The starting design was a 65-residue, three-helix minibinder set against a methylase-associated X1 domain-containing protein from Bacteroidales. All structures and binding changes described here came from a computer model's assessment of predicted interfaces, and none was measured.

Target sequence: MGNSIVSHTDVSMWPFVFSITEPIPMTFALYIYDNKNPAGGRPNLEYKFNIYVPGQKRGQYSSFDYTEGFPLMVSYSEDYDVYIIYDAEKHTNFKWCANIQSRLEFILDACGGNIATFVKKNNEVLIGITGRHLLEGIIKRLNT

Starting design: MLTEEQEKEFKEAMIEIIKKDKDDRKEYMKKFVKIFEAYLKNGGDKKKLSLKYIFLYHLFKSILQ

Predicted starting complex, target first:
């Protein structure tokens, strides 16, 4: 019976702001990045992306904008249909295009069909899920 | 595999669905999922789509299930 109606800003907007009503009413600001295995031709146990936010220029430091919704810092690995949901509160004052890495092992763990978690040395909890579990992963992030 | 014109046609259809008045949000989500799945079924390449379209697809699918 729950009405999980989604509203969102125009997809051309960055950040992309969207709201859900179930399981709780909540508004998010999506920062999504393409998580890729680095080029180079050798086996690589890492995936990475470069973080930046709207209006950030080369050489500038910036932070996520909390005023329009709860920031979701997310990477997507198309090769595996895996999202990683980061802890946005652990990423502050970052330099334009700072490198964010994740391990292939964690991505593969998420492929197992369950919510995967990993606690980094700085106590950042990473949440890994496949696309079909995306809402569940977002809710897990809220409760983490 | 889609031609460039077919890729453009699917992308424009997705944009049109997104821009429409969304009085019935459940129907909106169903329409977007349907066109996205038709894109894939006909050989569409996800790499040619914005990550936000992919994210919306998975989000809507998660909600509708």
């Amino acid at each position: 019976m729950g009405n999980s109606i989604v509203s969102h800003t125009d997809v051309s907007m960055w950040p992309f702001v969207f709201s859900i009503t179930e399981p709780i009413p909540m508004t998010f600001a999506l920062y999504i990045y393409d998580n890729k295995n680095p080029a180079g031709g050798r086996p690589n146990l890492e995936y990475k992306f470069n973080i930046y936010v709207p209006g950030q220029k080369r050489g500038q430091y910036s932070s996520f904008d909390y005023t329009e919704g709860f920031p979701l810092m997310v990477s997507y690995s198309e090769d595996y249909d895996v999202y990683i949901i980061y802890d946005a509160e652990k990423h502050t004052n970052f330099k334009w295009c700072a490198n964010i890495q994740s391990r292939l092992e964690f991505i593969l763990d998420a492929c197992g069909g369950n919510i995967a978690t990993f606690v980094k040395k700085n106590n950042e909890v990473l949440i890994g899920i496949t696309g079909r579990h995306l809402l569940e992963g977002i809710i897990k992030r809220l409760n983490t | 595999m889609l031609t460039e014109e077919q890729e453009k046609e699917f992308k424009e259809a997705m944009i049109e669905i997104i821009k429409k008045d969304k009085d019935d949000r459940k129907e909106y989500m169903k329409k977007f999922v349907k066109i996205f799945e038709a894109y894939l079924k006909n050989g569409g390449d996800k790499k040619k789509l914005s990550l936000k379209y992919i994210f919306l697809y998975h989000l809507f699918k998660s909600i509708l299930q």

The binder's third helix made most of the interface. Its F55 sat in a hydrophobic patch formed by target F18, L30, I32, Y83 and L134, while binder L51 lay against target I32, Y33, D34 and Y76. Binder K52 hydrogen-bonded to the backbone of target V11 and M13, and binder H58 to target Y83. The first two helices rested along the target's N-terminal stretch, from I5 to V11.

Step 1 combined the binder replacements R25K, S50R and S62N, and was predicted to be helpful. In helix 3, S62 had only rested against target L135, whereas N62 also hydrogen-bonded to the backbone of target G131, R132, L134 and L135. K25 stayed on target I5, and position 50 had no lasting contact either way. The asparagine's longer polar reach was a plausible source of the gain, though it was never tested alone. All three were carried forward in the running best.

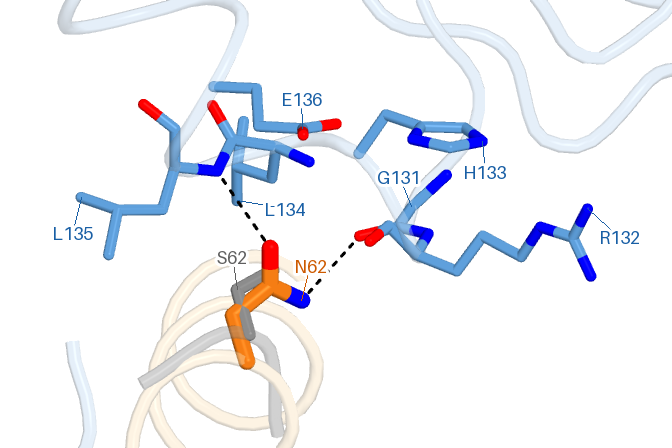
S62N beside target G131 to E136, with the old side chain gray, the new one orange and target residues blue. Only one of the repeated predictions is pictured each time, with dashes for its possible hydrogen bonds; the text follows the consensus of the predictions, so the two can differ.

Step 2 tried I18D, F55A and H58Y, a set predicted to be very harmful. The model could no longer place the binder reliably. Alanine removed the ring that had filled the hydrophobic patch, tyrosine added bulk beside target Y83, and aspartate put a charge where I18 had touched target H8. Any of these could have been responsible.

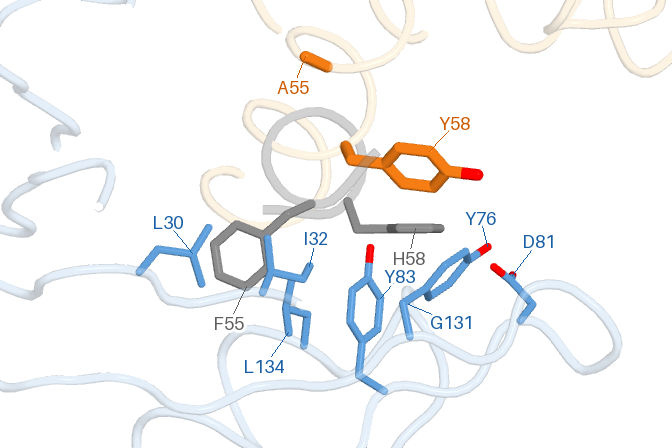
F55A and H58Y, laid onto the earlier design's pose, near target L30, I32, Y83 and L134.

In step 3, M29Y, K52L and H58Q were together predicted to be strongly harmful. Y29 lost the methionine's contact with target V6. L52 touched target M13 and F16 but could not replace the lysine's hydrogen bond, and Q58 kept target G131 while losing Y83 and L134. The binder shifted, perhaps because several anchors went at once.

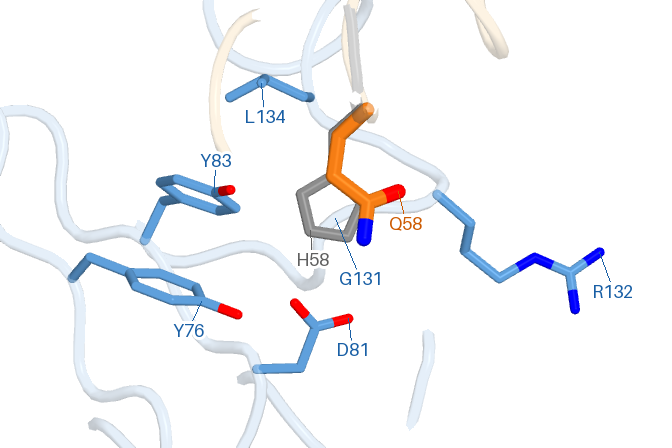
H58Q among target Y76, D81, Y83, G131 and L134.

Step 4, with I18L, K26T and L51R, was predicted to be harmful. R51, early in helix 3, formed salt bridges with target D34 and E78 but lost Y33. L18 touched target V11 instead of H8, and T26 only grazed target N3. The new charge pairs apparently did not make up for lost packing.

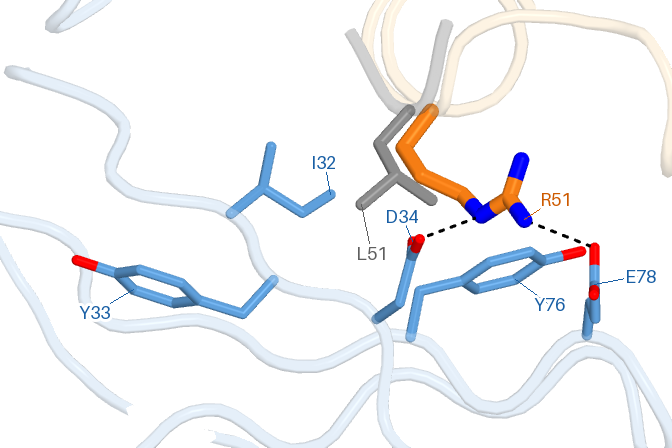
L51R with target I32, Y33, D34, Y76 and E78.

K52F alone, in step 5, was predicted to be very harmful. The ring contacted target H8, V11, F16 and L30, but the hydrogen bond to the V11 backbone disappeared and the binder moved, losing its contact with target I5. Extra hydrophobic surface seemed a poor substitute for an amine that could reach the backbone.

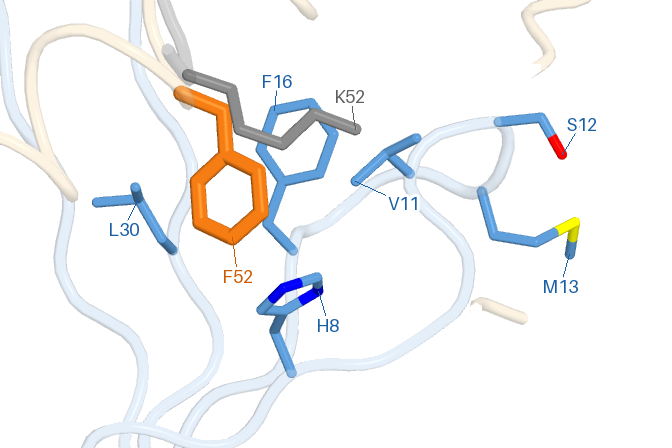
K52F near target H8, V11, M13, F16 and L30.

Step 6 made the single replacement H58F, predicted to be severely harmful. No dependable binding position remained. H58 had hydrogen-bonded to target Y83 while fitting against G131 and L134. Phenylalanine is somewhat larger and has no ring nitrogens, which suggested that an aromatic ring was not enough here.

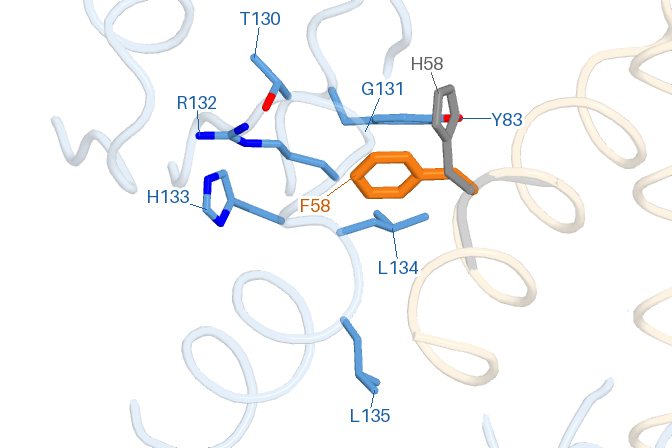
H58F, laid onto the earlier design's pose, beside target Y83 and T130 to L135.

I18L by itself, in step 7, was predicted to be harmless, with no real gain, and was not kept. This helix 1 residue again traded target H8 for V11, one nonpolar contact for another. The result suggested that the loss in step 4 had involved K26T or L51R.

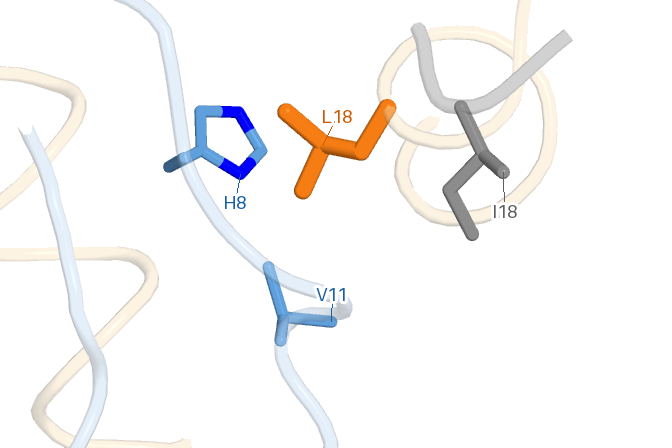
I18L near target H8 and V11, with the old binder laid onto the new pose.

Step 8 brought together K25R, K52F and L59H, and the prediction was that they were highly harmful. The binder had no trustworthy placement. K52F had already done badly alone, and L59H put a polar ring where leucine had met hydrophobic target V6, F18 and L135. The individual effects could not be separated.

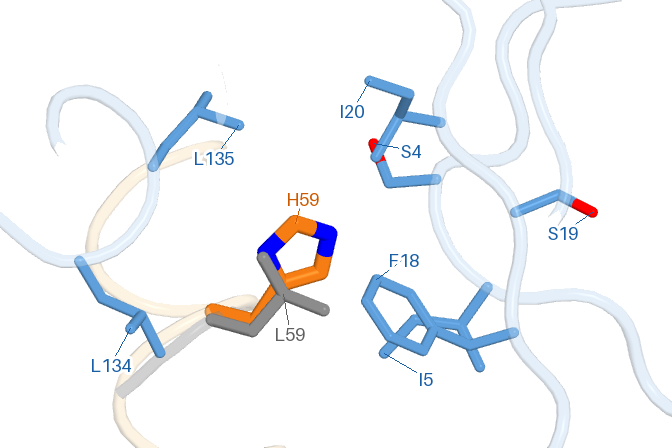
L59H near target S4, I5, F18, L134 and L135.

Step 9 introduced I18N, which was predicted to be helpful. Asparagine kept the isoleucine's contact with target H8 and added a hydrogen bond to its backbone, while binder K25 gained one to the backbone of target V6. A small amide appeared to suit this strand's available backbone groups better than isoleucine or leucine. This design became the running best.

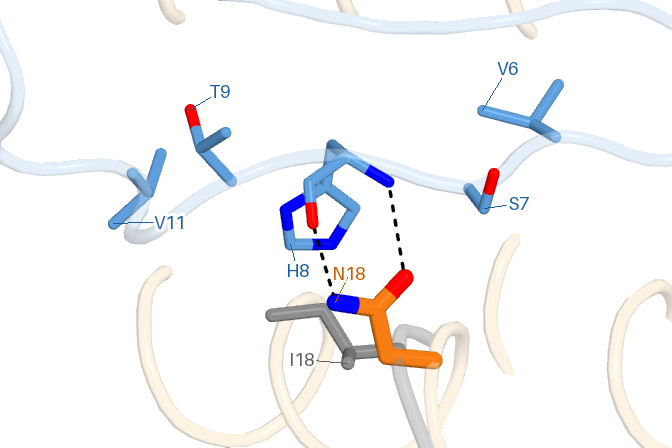
I18N alongside target V6, S7, H8, T9 and V11.

For step 10, D21S, K22D and L51K were jointly predicted to be very harmful. K51 retained target I32, D34 and Y76 but lost Y33, as arginine had. Position 21, in a loop, stayed off the target, and D22, at the start of helix 2, lost a faint contact with target N3. These small changes did not account for so large a drop.

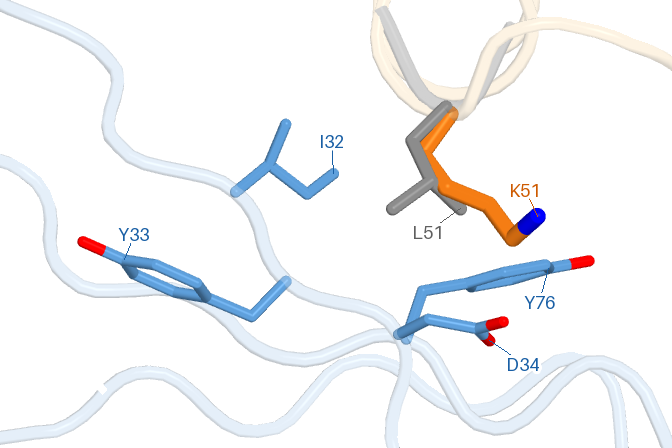
L51K against target I32, Y33, D34 and Y76.

Step 11 joined I17H with D21S and K22D, and was predicted to be strongly harmful. In helix 1, I17 had only brushed target V6, whereas H17 bonded to its backbone and touched S7. D22 reached target I5. However, binder K11 lost target V11, binder M14 lost its backbone bond to target H8, and binder N18 no longer packed against H8, suggesting that the helix sat less well.

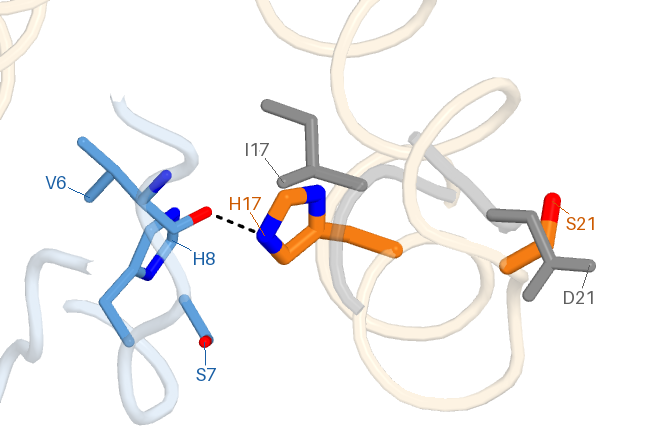
I17H and D21S near target V6, S7 and H8.

Step 12 isolated I17H, and it was predicted to be very harmful. The histidine made no lasting target contact, and the same contacts of binder K11, M14 and N18 were lost. Despite hardly meeting the target, isoleucine may have helped hold helix 1 in position.

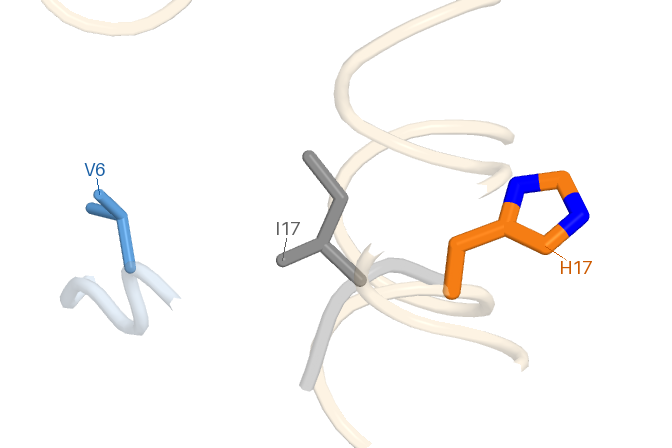
I17H beside target V6.

The replacement in step 13, K52P, was predicted to be severely harmful. Proline touched target V11, F16 and I32, but the lysine's hydrogen bonds to the V11 and M13 backbone were gone. Like leucine and phenylalanine, it had no side-chain donor to offer.

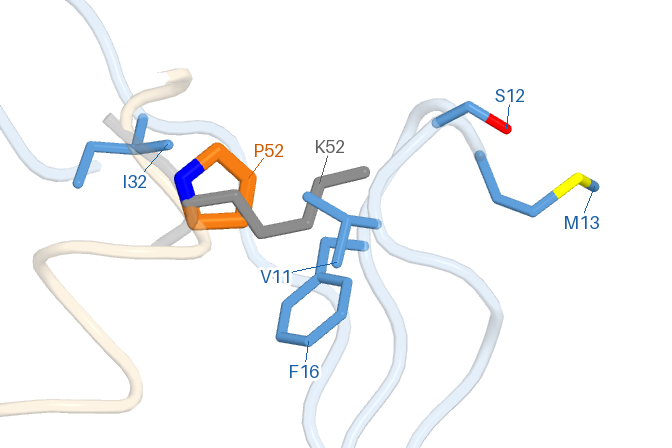
K52P among target V11, S12, M13, F16 and I32.

Step 14 tested L51K alone and was predicted to be harmful. Target Y33 again dropped out of contact, and no salt bridge formed at this position. Branched leucine probably fitted the surface better than a long, charged chain. The loss was smaller than in step 10, implying that D21S or K22D had added to that one.

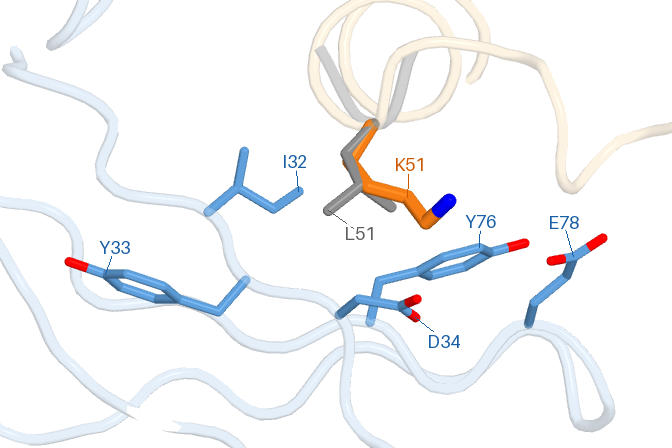
L51K near target I32, Y33, D34, Y76 and E78.

In step 15, K52D was predicted to be highly harmful. The short aspartate only skimmed target V11, M13, W14, L30 and I32, losing both the backbone bonds and the packing against F16. A carboxylate cannot donate hydrogen bonds to backbone carbonyls, so polarity alone seemed insufficient.

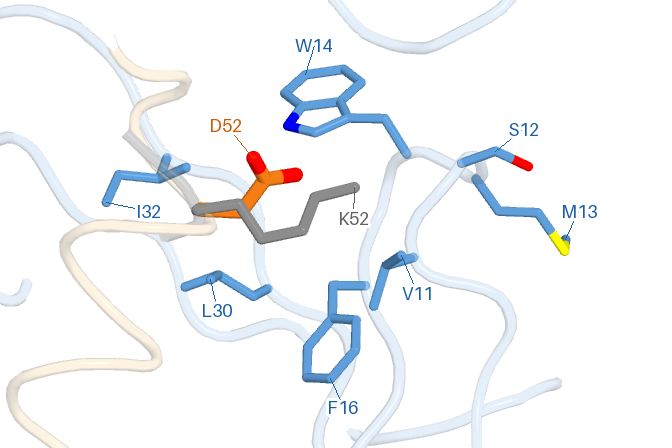
K52D with target V11, M13, W14, F16, L30 and I32.

Step 16 combined M14I, K46V and L56W, predicted as a group to be very harmful. I14 kept target V11 but lost H8. V46, in the loop before helix 3, gave up the lysine's hydrogen bond to target Y76 and its contact with E78. Bulky W56 met target H8 and F18 instead of F16, and binder K52 lost its bond to target M13. No single replacement could be blamed.

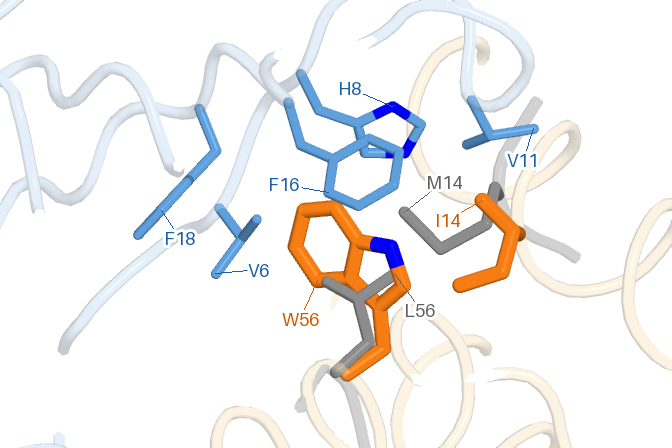
L56W and M14I near target V6, H8, V11, F16 and F18.

K22I, in step 17, was predicted to be strongly harmful. Isoleucine packed against target N3, which the lysine had scarcely reached, so the contacts did not explain the result.

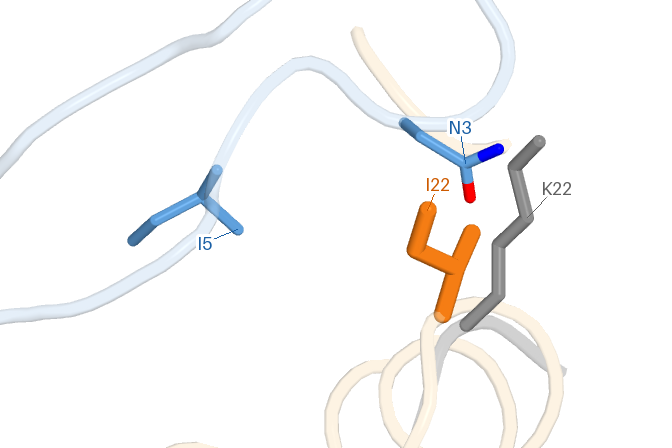
K22I beside target N3 and I5.

Step 18 tried H58M, which the model predicted to be severely harmful. As with phenylalanine, the binder found no reliable position. Flexible methionine offered neither a flat ring nor a good hydrogen-bonding partner for target Y83, and the site probably needed histidine's combination of shape and polarity.

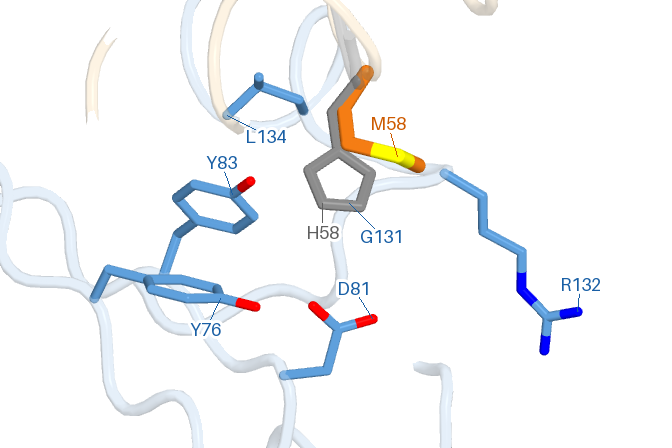
H58M among target Y76, D81, Y83, G131 and L134.

Step 19 made K25R, L51Y and L59A, and was predicted to be very harmful. The placement of the binder became uncertain. Alanine removed the side chain that had met target F18 and L135, tyrosine enlarged position 51, and arginine replaced the lysine bonded to target V6. Their separate roles remained unknown.

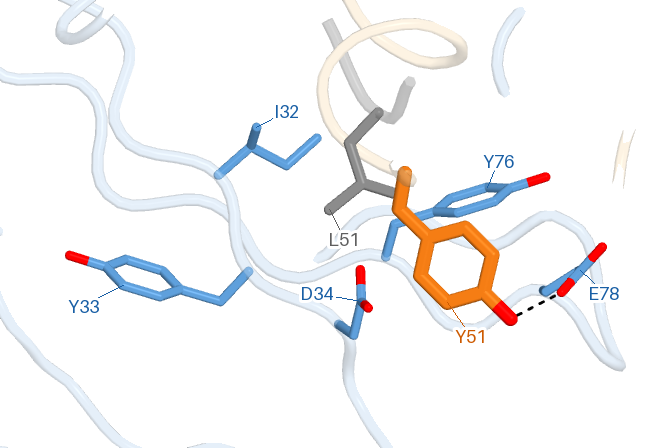
L51Y near target I32, Y33, D34, Y76 and E78.

The best design overall was that of step 9, carrying I18N, R25K, S50R and S62N. It was predicted to be far better than the start, with a confidently modelled interface.

Final design: MLTEEQEKEFKEAMIEINKKDKDDKKEYMKKFVKIFEAYLKNGGDKKKLRLKYIFLYHLFKNILQ

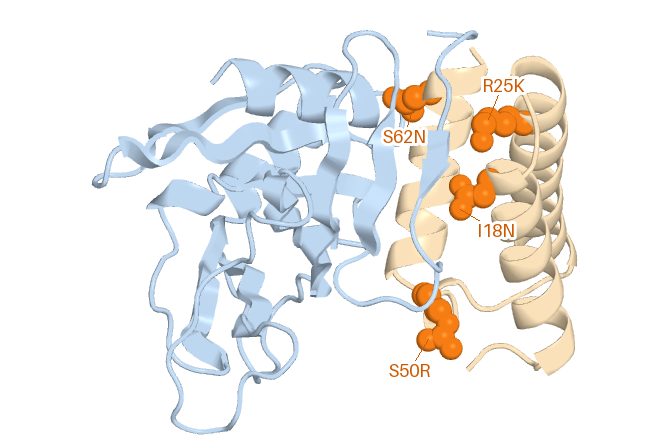
The final complex, with the target pale blue, the binder pale orange and side chains that differ from the start as orange spheres.

The predictions favored a binder whose third helix paired hydrophobic packing with well-placed hydrogen bonds. The clearest preferences were for lysine at binder position 52, reaching the backbone of target V11 and M13, histidine at 58, against target Y83, and leucine at 51, over target I32 to D34 and Y76. Binder F55 and L59 covered the hydrophobic patch around target F18, although they were only ever replaced alongside other residues. At the margins, the predictions favored small amides facing target backbone: binder N18 at target H8 and, less certainly, binder N62 at target G131 to L135.

They disfavored nonpolar or acidic residues at binder position 52, nonpolar substitutes at 58 and positive charge at 51. Binder I17 and K22 also appeared worth keeping despite their slight contact with the target. Added contacts did not pay off in the model when they displaced an existing anchor.